The target is UPF0102 protein DEI97_010465 from Curtobacterium.

Target sequence: MTNRADRPDVGGALPRRDPRRTTGNVGEDHAVEWLERHGFSIIDRNWRCARGEVDIVARDGDTIVFIEVKTRTGQTTGHPLEAVTPRKLARIRQLVPAWFHAHRDQTARAIRIDCIAVTMIADHVAIEHVEALG

Starting nanobody, numbered sequentially along the chain: QVQLVESGGALVQPGGSLRLSCAASGFTFSDGGMRWYRQAPGKEREWVAYINSGGSYTSYEDSVKGRFTISRDDARNTVYLQMNSLKPEDTAVYYCAKTRWLTSGTYKISWGQGTQVTVSS

Backbone model:
Amino acid sequence: MTNRADRPDVGGALPRRDPRRTTGNVGEDHAVEWLERHGFSIIDRNWRCARGEVDIVARDGDTIVFIEVKTRTGQTTGHPLEAVTPRKLARIRQLVPAWFHAHRDQTARAIRIDCIAVTMIADHVAIEHVEALG
Amino acid sequence: QVQLVESGGALVQPGGSLRLSCAASGFTFSDGGMRWYRQAPGKEREWVAYINSGGSYTSYEDSVKGRFTISRDDARNTVYLQMNSLKPEDTAVYYCAKTRWLTSGTYKISWGQGTQVTVSS
């Protein structure tokens, strides 16, 4: 909202750390732990290029998987992975060629785009993995 | 029963260094990742660093990156946090935390008692 309702003075302030971004970083580490337990190997985190950012890039056998992580605190009944929009999916697809261009040592028989939802309630962490969003 | 005991907290001057230790008992140390958190007075507990089960992957909160190093010694069931270039804003109680898997998709975080780090200007 603030960025879309951005003040006319876009050059006056340095970026501030978003509290939700800090929570997202914690959720990303929980996602990494789940992925490794389930046989994935982490290649990249928070990889950026001019077209955007992907949260995790991992290898699952011969498949390279581009992963969006969503983090929630508390139980959200009846709300599955609502945070991955068609626009975000399309943006991730556009990143894939750029990622391979920057990682010429990486080859894959397939690519996949997945989402991991991390729910943190007190001392408990629940992980939902949704394969093949697109 | 999981027990985590932090040690090594002290009063240090800005720019100084300190190494925290977290000894774990009551479970298989190599099963799951280890984390450091900290809680400054009047603030919520915040994540600081993570090391995975095999030690091949580490990550850090942005404000400590380059200054803090997490490591583990599986033979001694211990995780460490090496803190260099300490600043007054690093003053906090530091907690280690351990993952204990309950199912394929859920786990519980167990906490230690904490150790006080004070960086006095």
């Amino acid at each position: 909202m603030t960025n879309r309702a951005d003040r006319p003075d876009v050059g006056g302030a340095l970026p501030r750390r978003d509290p939700r971004r800090t929570t997202g970083n914690v959720g990303e580490d929980h996602a990494v732990e789940w992925l490794e337990r389930h046989g994935f190997s982490i290649i990249d985190r928070n990889w950026r290029c001019a077209r955007g950012e992907v949260d995790i890039v991992a290898r699952d056998g011969d498949t390279i998987v581009f992963i969006e992580v969503k983090t929630r605190t508390g139980q959200t009944t009846g709300h599955p992975l609502e945070a991955v929009t068609p626009r975000k999916l399309a943006r991730i697809r556009q990143l894939v060629p750029a990622w391979f261009h920057a990682h010429r040592d990486q080859t894959a028989r397939a690519i996949r785009i997945d989402c991991i939802a991390v729910t943190m309630i007190a001392d408990h962490v629940a992980i939902e993995h949704v394969e093949a969003l697109g | 029963q999981v027990q985590l005991v932090e040690s090594g907290g002290a009063l240090v001057q800005p720019g100084g260094s300190l190494r925290l230790s977290c000894a774990a008992s009551g479970f298989t140390f190599s099963d799951g990742g280890m984390r450091w958190y900290r809680q400054a007075p009047g603030k919520e507990r915040e994540w600081v660093a993570y090391i995975n089960s095999g030690g091949s992957y580490t990550s850090y909160e942005d404000s400590v990156k380059g200054r803090f190093t997490i490591s583990r010694d599986d033979a001694r069931n211990t995780v460490y946090l090496q803190m260099n270039s300490l600043k007054p804003e690093d003053t906090a109680v530091y907690y280690c935390a351990k993952t204990r898997w309950l199912t394929s998709g859920t786990y519980k975080i167990s906490w230690g008692q904490g150790t006080q780090v004070t960086v006095s200007s």

All structures and binding effects described here come from computation, not from measurement.

Does S104F+Y107M+I109N strengthen the binder's hold on the target?

No, predicted binding gets far weaker, so the starting design remains the current lead. In its CDR3 loop, S104 makes backbone hydrogen bonds to target W34 and H38, Y107 engages target H30 and V125, and I109 pairs backbones with target D123. The variant cannot be placed reliably, and no single mutation can be blamed.

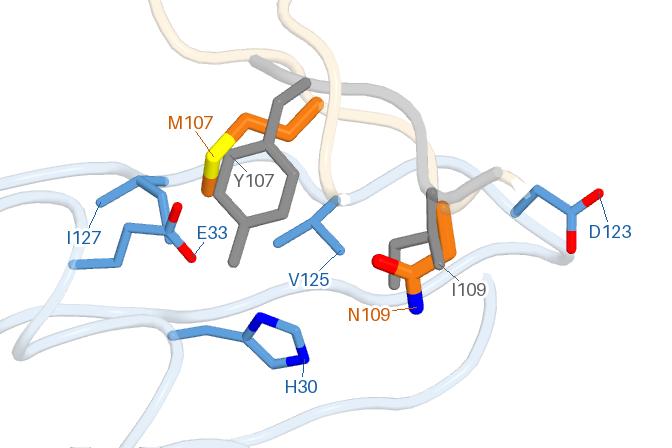
Y107M+I109N overlaid on the earlier pose near target H30, D123 and V125, with old side chains gray, new ones orange and target residues blue. In every panel, a dashed line is a polar contact in that particular model; the text goes by what most predictions agree on, which may be fewer bonds.

Would I109K alone tighten the grip?

No, it greatly weakens the predicted grip, leaving no dependable bound structure. Lysine could in principle keep the backbone bond to target D123, so its long, charged side chain may be the problem.

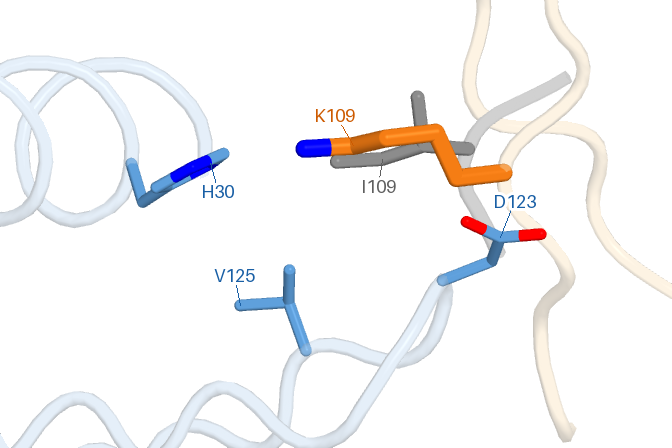
I109K overlaid on the earlier pose near target H30, D123 and V125.

Before D31L goes on the order sheet, does it hurt binding?

Yes, predicted binding suffers badly, and the binder's placement becomes uncertain. D31 in CDR1 forms a salt bridge with target R37 that leucine cannot make, though this alone may not explain so large a drop.

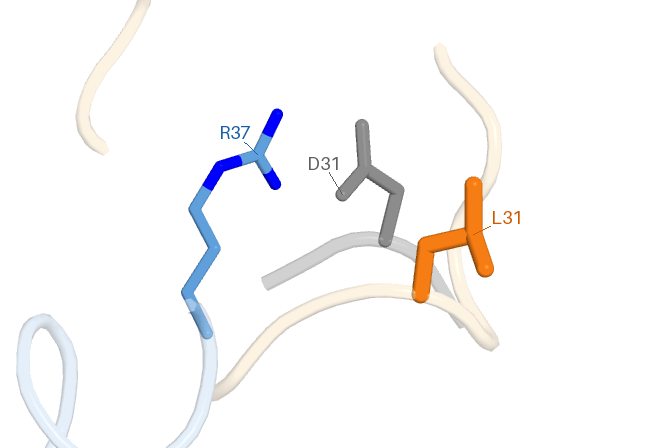
D31L overlaid on the earlier pose beside target R37.

Is S59I neutral as far as binding goes?

No, it is predicted to be highly detrimental, with no convincing complex. S59 in CDR2 hydrogen-bonds to target D29 and R45, and a bulkier, nonpolar isoleucine probably fits poorly against that charged pair.

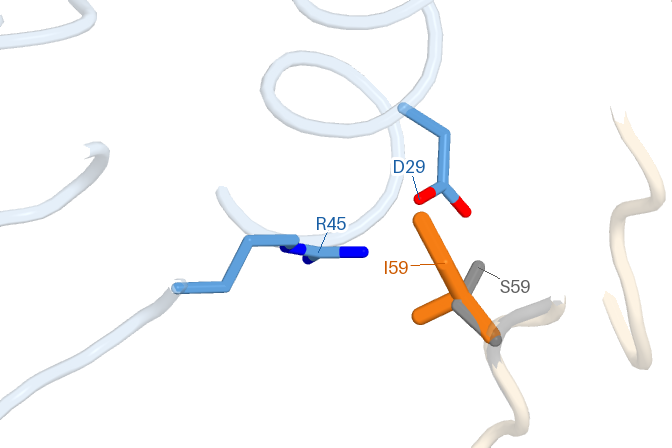
S59I overlaid on the earlier pose near target D29 and R45.

Can you tell me whether T99H improves or worsens binding?

It sharply worsens predicted binding. T99 in CDR3 rests against target E33 and hydrogen-bonds to it. The variant has no trustworthy pose, but a histidine ring may simply be too large here.

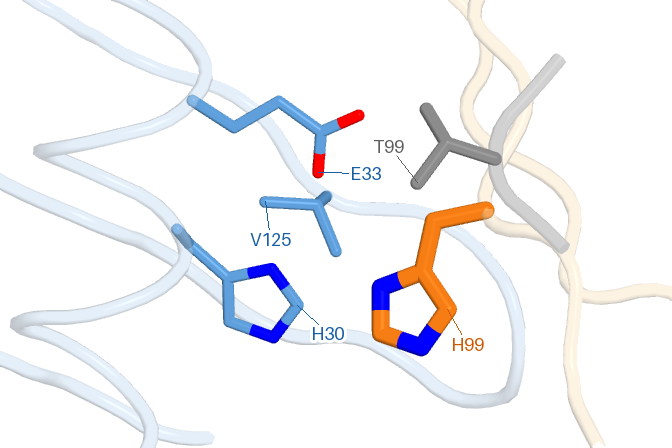
T99H overlaid on the earlier pose near target H30, E33 and V125.

Does T106E strengthen the hold on the target?

No, computed binding gets much weaker, and no clear binding mode emerges. T106 in CDR3 lies against target A126, a small nonpolar neighbour that probably offers little to a charged glutamate.

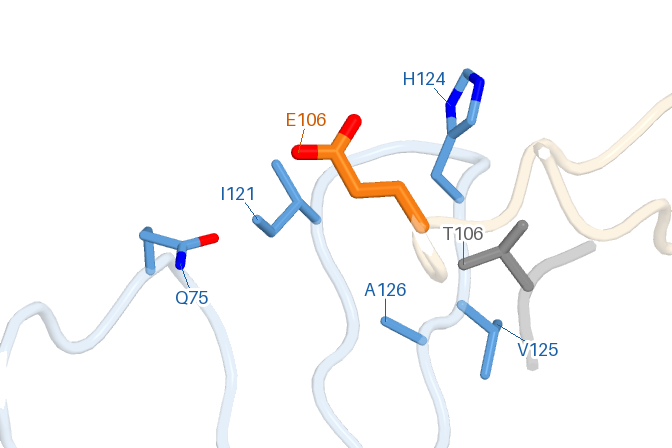
T106E overlaid on the earlier pose near target H124, V125 and A126.

Would W101H give a firmer grip?

No, it weakens the modelled grip. W101 in CDR3 covers target E33, W34 and R37, whereas histidine reaches only R37, suggesting that this helix rewards a broad ring. Binder Y107 gains some packing, but G33, S104 and T106 lose contacts.

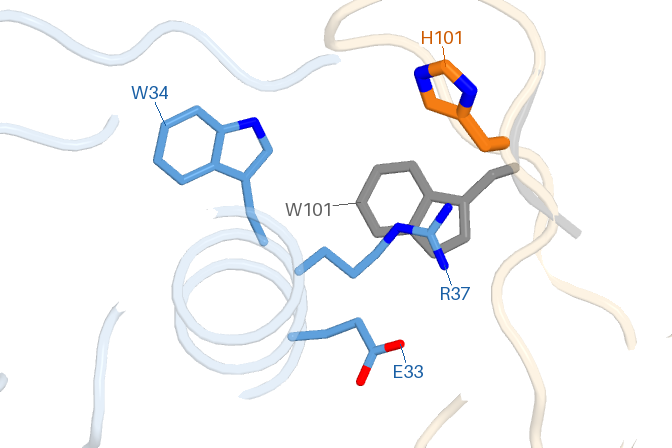
W101H beside target E33, W34 and R37.

Before I order Y50K+T106I+K108Q, does it hurt binding?

Yes, binding is expected to suffer severely. The trial replaces CDR2's Y50, which lies on target D29 and E33, and CDR3's T106 and K108, which touch target A126 and H124 respectively. The resulting pose is uncertain, and the mutations' effects cannot be separated.

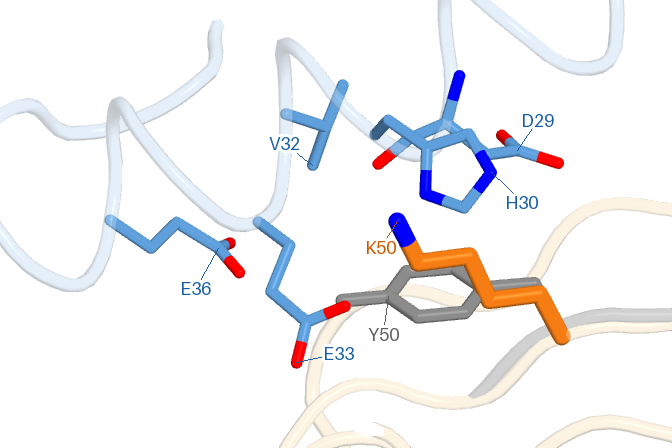
Y50K overlaid on the earlier pose near target D29, V32 and E33.

Is G105D a neutral mutation?

No, it benefits predicted binding and gives a new lead. G105 in CDR3 only pairs backbones with target I127. Aspartate keeps that pairing and adds a hydrogen bond to target W34, whose ring NH suits a carboxylate. This plausibly outweighs losing binder S104's bond to W34 and binder E61's salt bridge to target R17.

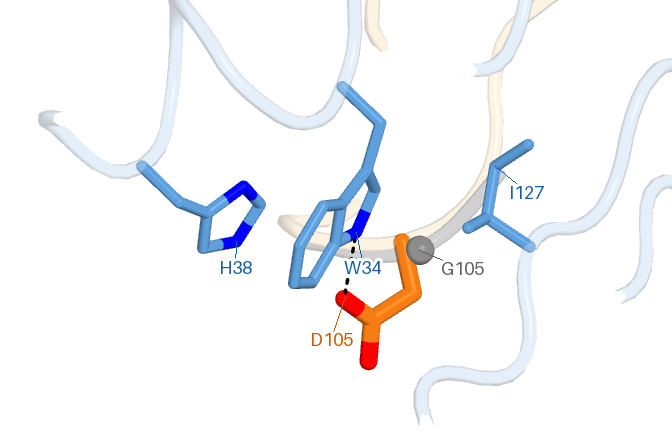
G105D beside target W34, H38 and I127.

Does Y57M+S59G+S104G improve or worsen binding?

It greatly worsens predicted binding relative to the G105D lead. Y57 in CDR2 spans target V32, I42 and R45 and hydrogen-bonds to R45, while methionine touches only I42. Binder G59 loses the bonds to target D29 and R45. Since G104 still bonds through its backbone, the CDR2 mutations are the likelier cause.

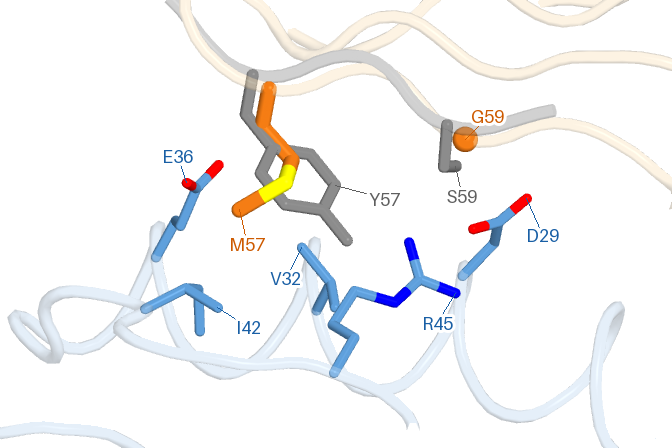
Y57M+S59G beside target D29, V32, I42 and R45.

Does S53R strengthen the binder's hold?

Yes, it strengthens predicted binding and joins G105D in the current lead. S53 in CDR2 has no lasting contact, but arginine reaches target E36, lying against it and hydrogen-bonding to its backbone. That reach probably helps. Elsewhere, binder E46 gains a salt bridge to target R17, while binder D31 and R35 lose theirs.

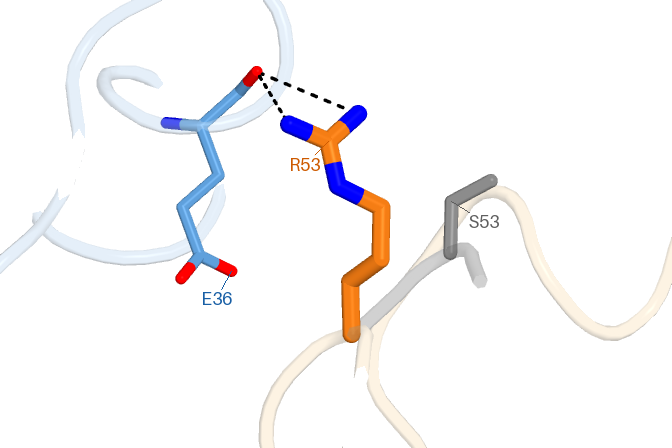
S53R beside target E36.

Would R35L+Y50H+D105Q strengthen the grip?

No, the predicted grip is far weaker, with no reliable placement. In the current lead, R35 in CDR1, Y50 and D105 hydrogen-bond to target H30, E33 and W34 respectively. All three loops change together, so the cause stays unresolved.

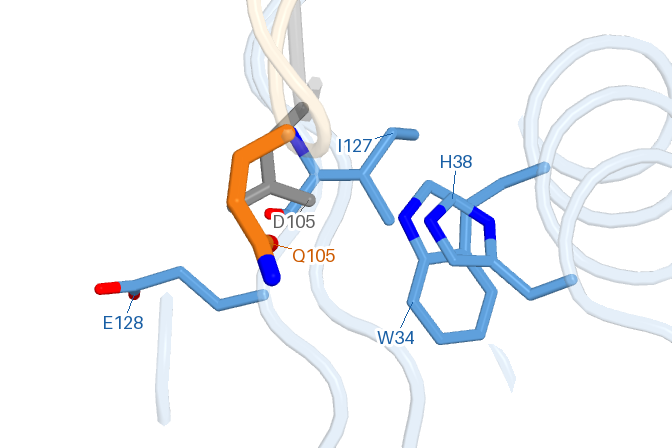
D105Q near target W34, H38 and I127.

Before S104R goes on the order sheet, does it hurt binding?

Yes, modelled binding suffers. Arginine keeps serine's backbone bond to target H38 and adds another hydrogen bond there, and binder R35 regains its salt bridge to target E33. However, binder E46 loses its bridge to target R17 and binder R53 its packing against target E36, which may outweigh the gains.

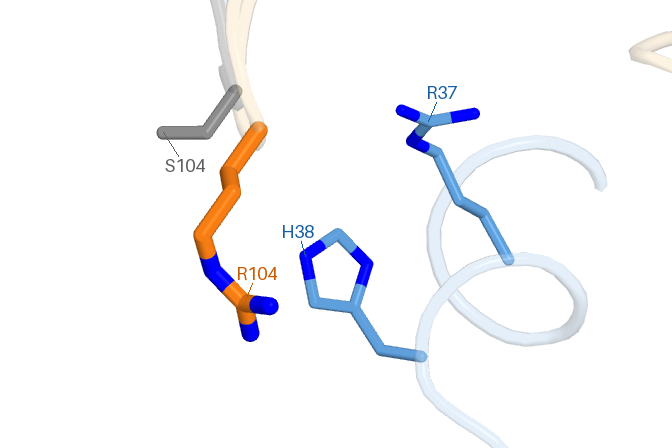
S104R beside target R37 and H38.

Is Y107R neutral for binding?

No, it is computed to be very detrimental. Arginine keeps the hydrogen bonds to target H30 and V125, adds a salt bridge to E33 and touches I127. But the ring's packing against H30 and V125 disappears, the binder shifts, and its T99, S104 and K108 lose contacts. Aromatic shape seems more valuable here than charge.

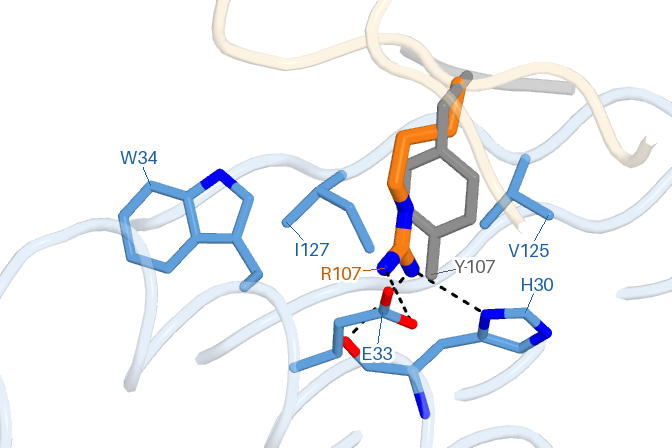
Y107R beside target H30, E33, V125 and I127.

Can you tell me whether S104R+T106E+Y107F improves or worsens binding?

It worsens predicted binding greatly, leaving no credible complex. The replaced residues contact target H38, A126, H30 and V125. S104R and T106E each hurt alone, so this trial says little about Y107F.

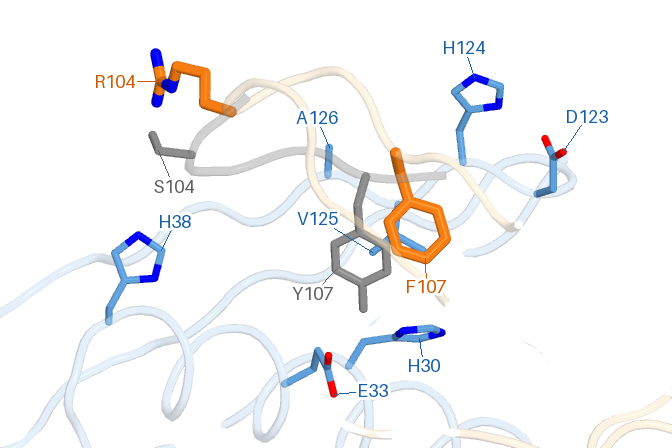
S104R+Y107F overlaid on the earlier pose near target H30, H38 and V125.

Does T99V+Y107F+I109L strengthen the hold on the target?

Yes, it strengthens predicted binding, and all three mutations enter the current lead. V99 and F107 give up hydrogen bonds to target E33 and H30 but keep their packing, and F107 still pairs backbones with target V125. L109 loses the backbone bond to target D123 and only grazes it.

The binder shifts, restoring its R35 salt bridge to target E33 and bringing framework K87 and E89 against target L14. Preserving shape may matter more here than keeping the hydroxyls, but no one mutation can take the credit.

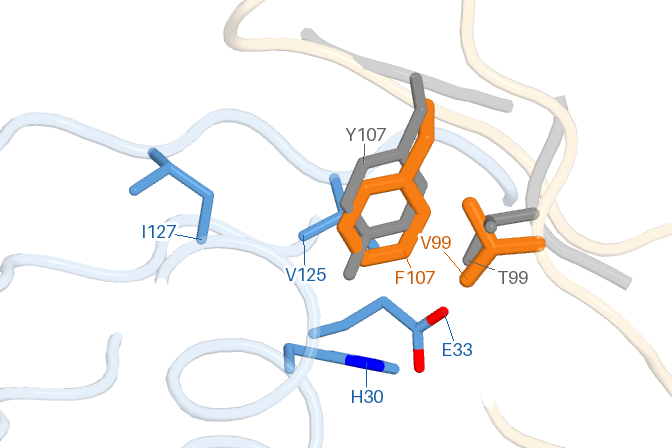
T99V+Y107F beside target H30, E33 and V125.

Would Y57W tighten the grip?

No, predicted binding stays roughly where it was, and the current lead keeps Y57. Like tyrosine, tryptophan bonds to target D29 and covers V32 and R45. In a shifted pose it also reaches target I42 and I56 but drops the hydrogen bond to R45, while binder E89 leaves target L14. These changes appear to cancel.

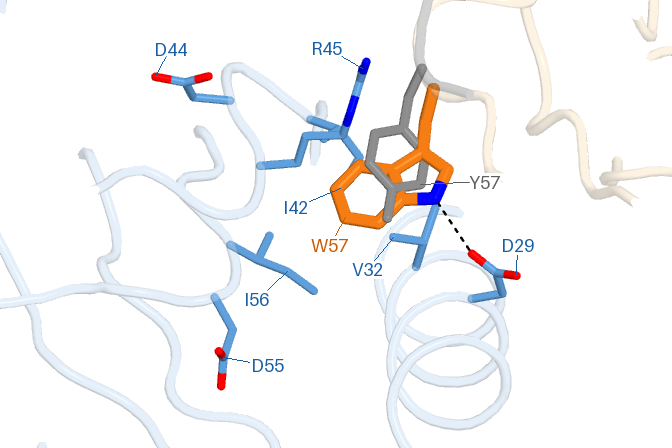
Y57W beside target D29, V32, I42, R45 and I56.

Before I order G33Y, does it hurt binding?

Yes, predicted binding suffers heavily. G33 in CDR1 bonds through its backbone to target E33. Tyrosine instead lies against target E33 and E36 and hydrogen-bonds to E36. Its bulk probably forces the accompanying shift, which costs binder Y50 and N52 contacts despite gains in CDR3.

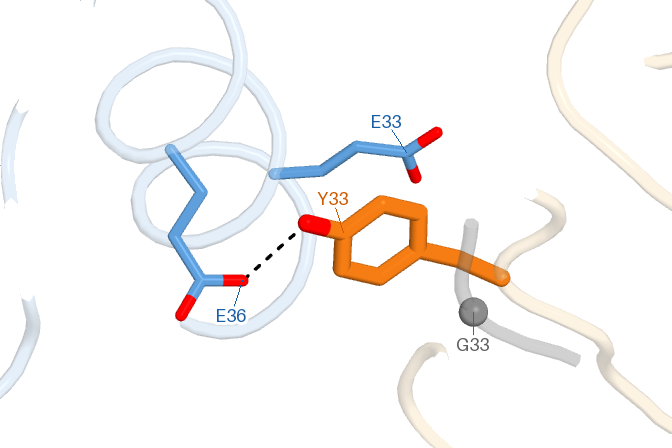
G33Y beside target E33 and E36.

Which design comes out best overall?

The one carrying S53R+T99V+G105D+Y107F+I109L, which has a confidently modelled interface and is predicted to bind far better than the start.

Final sequence: QVQLVESGGALVQPGGSLRLSCAASGFTFSDGGMRWYRQAPGKEREWVAYINRGGSYTSYEDSVKGRFTISRDDARNTVYLQMNSLKPEDTAVYYCAKVRWLTSDTFKLSWGQGTQVTVSS

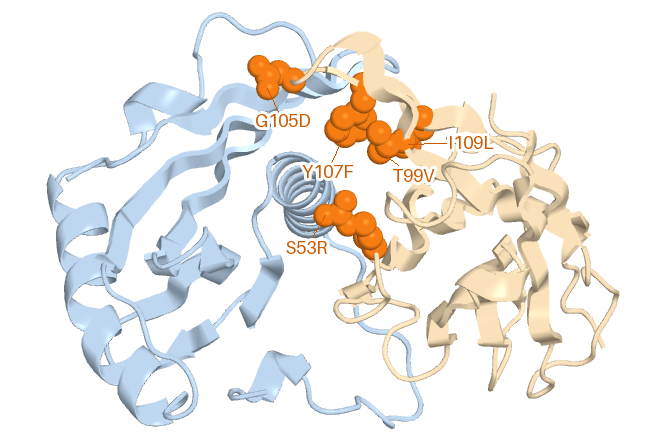
The whole final complex, with the target pale blue, the binder pale orange and side chains that differ from the start as orange spheres.

So what does this target want from a binder?

Along the target helix bearing D29, E33 and E36, the predictions favor broad aromatics at binder positions 50, 57 and 101, alongside polar partners R35, N52, R53 and S59. They also favor glycine at binder position 33 and a compact valine or threonine at 99.

At the target strand from H124 to I127, they favor backbone pairing through binder positions 105 and 107, with aspartate at 105 reaching target W34 and an aromatic ring at 107 against target H30 and V125.

On the binder, the predictions argue against large rings at 33 and 99, a smaller ring at 101, leucine at 31, isoleucine at 59, glutamate at 106, and positive charges at 104, 107 or 109.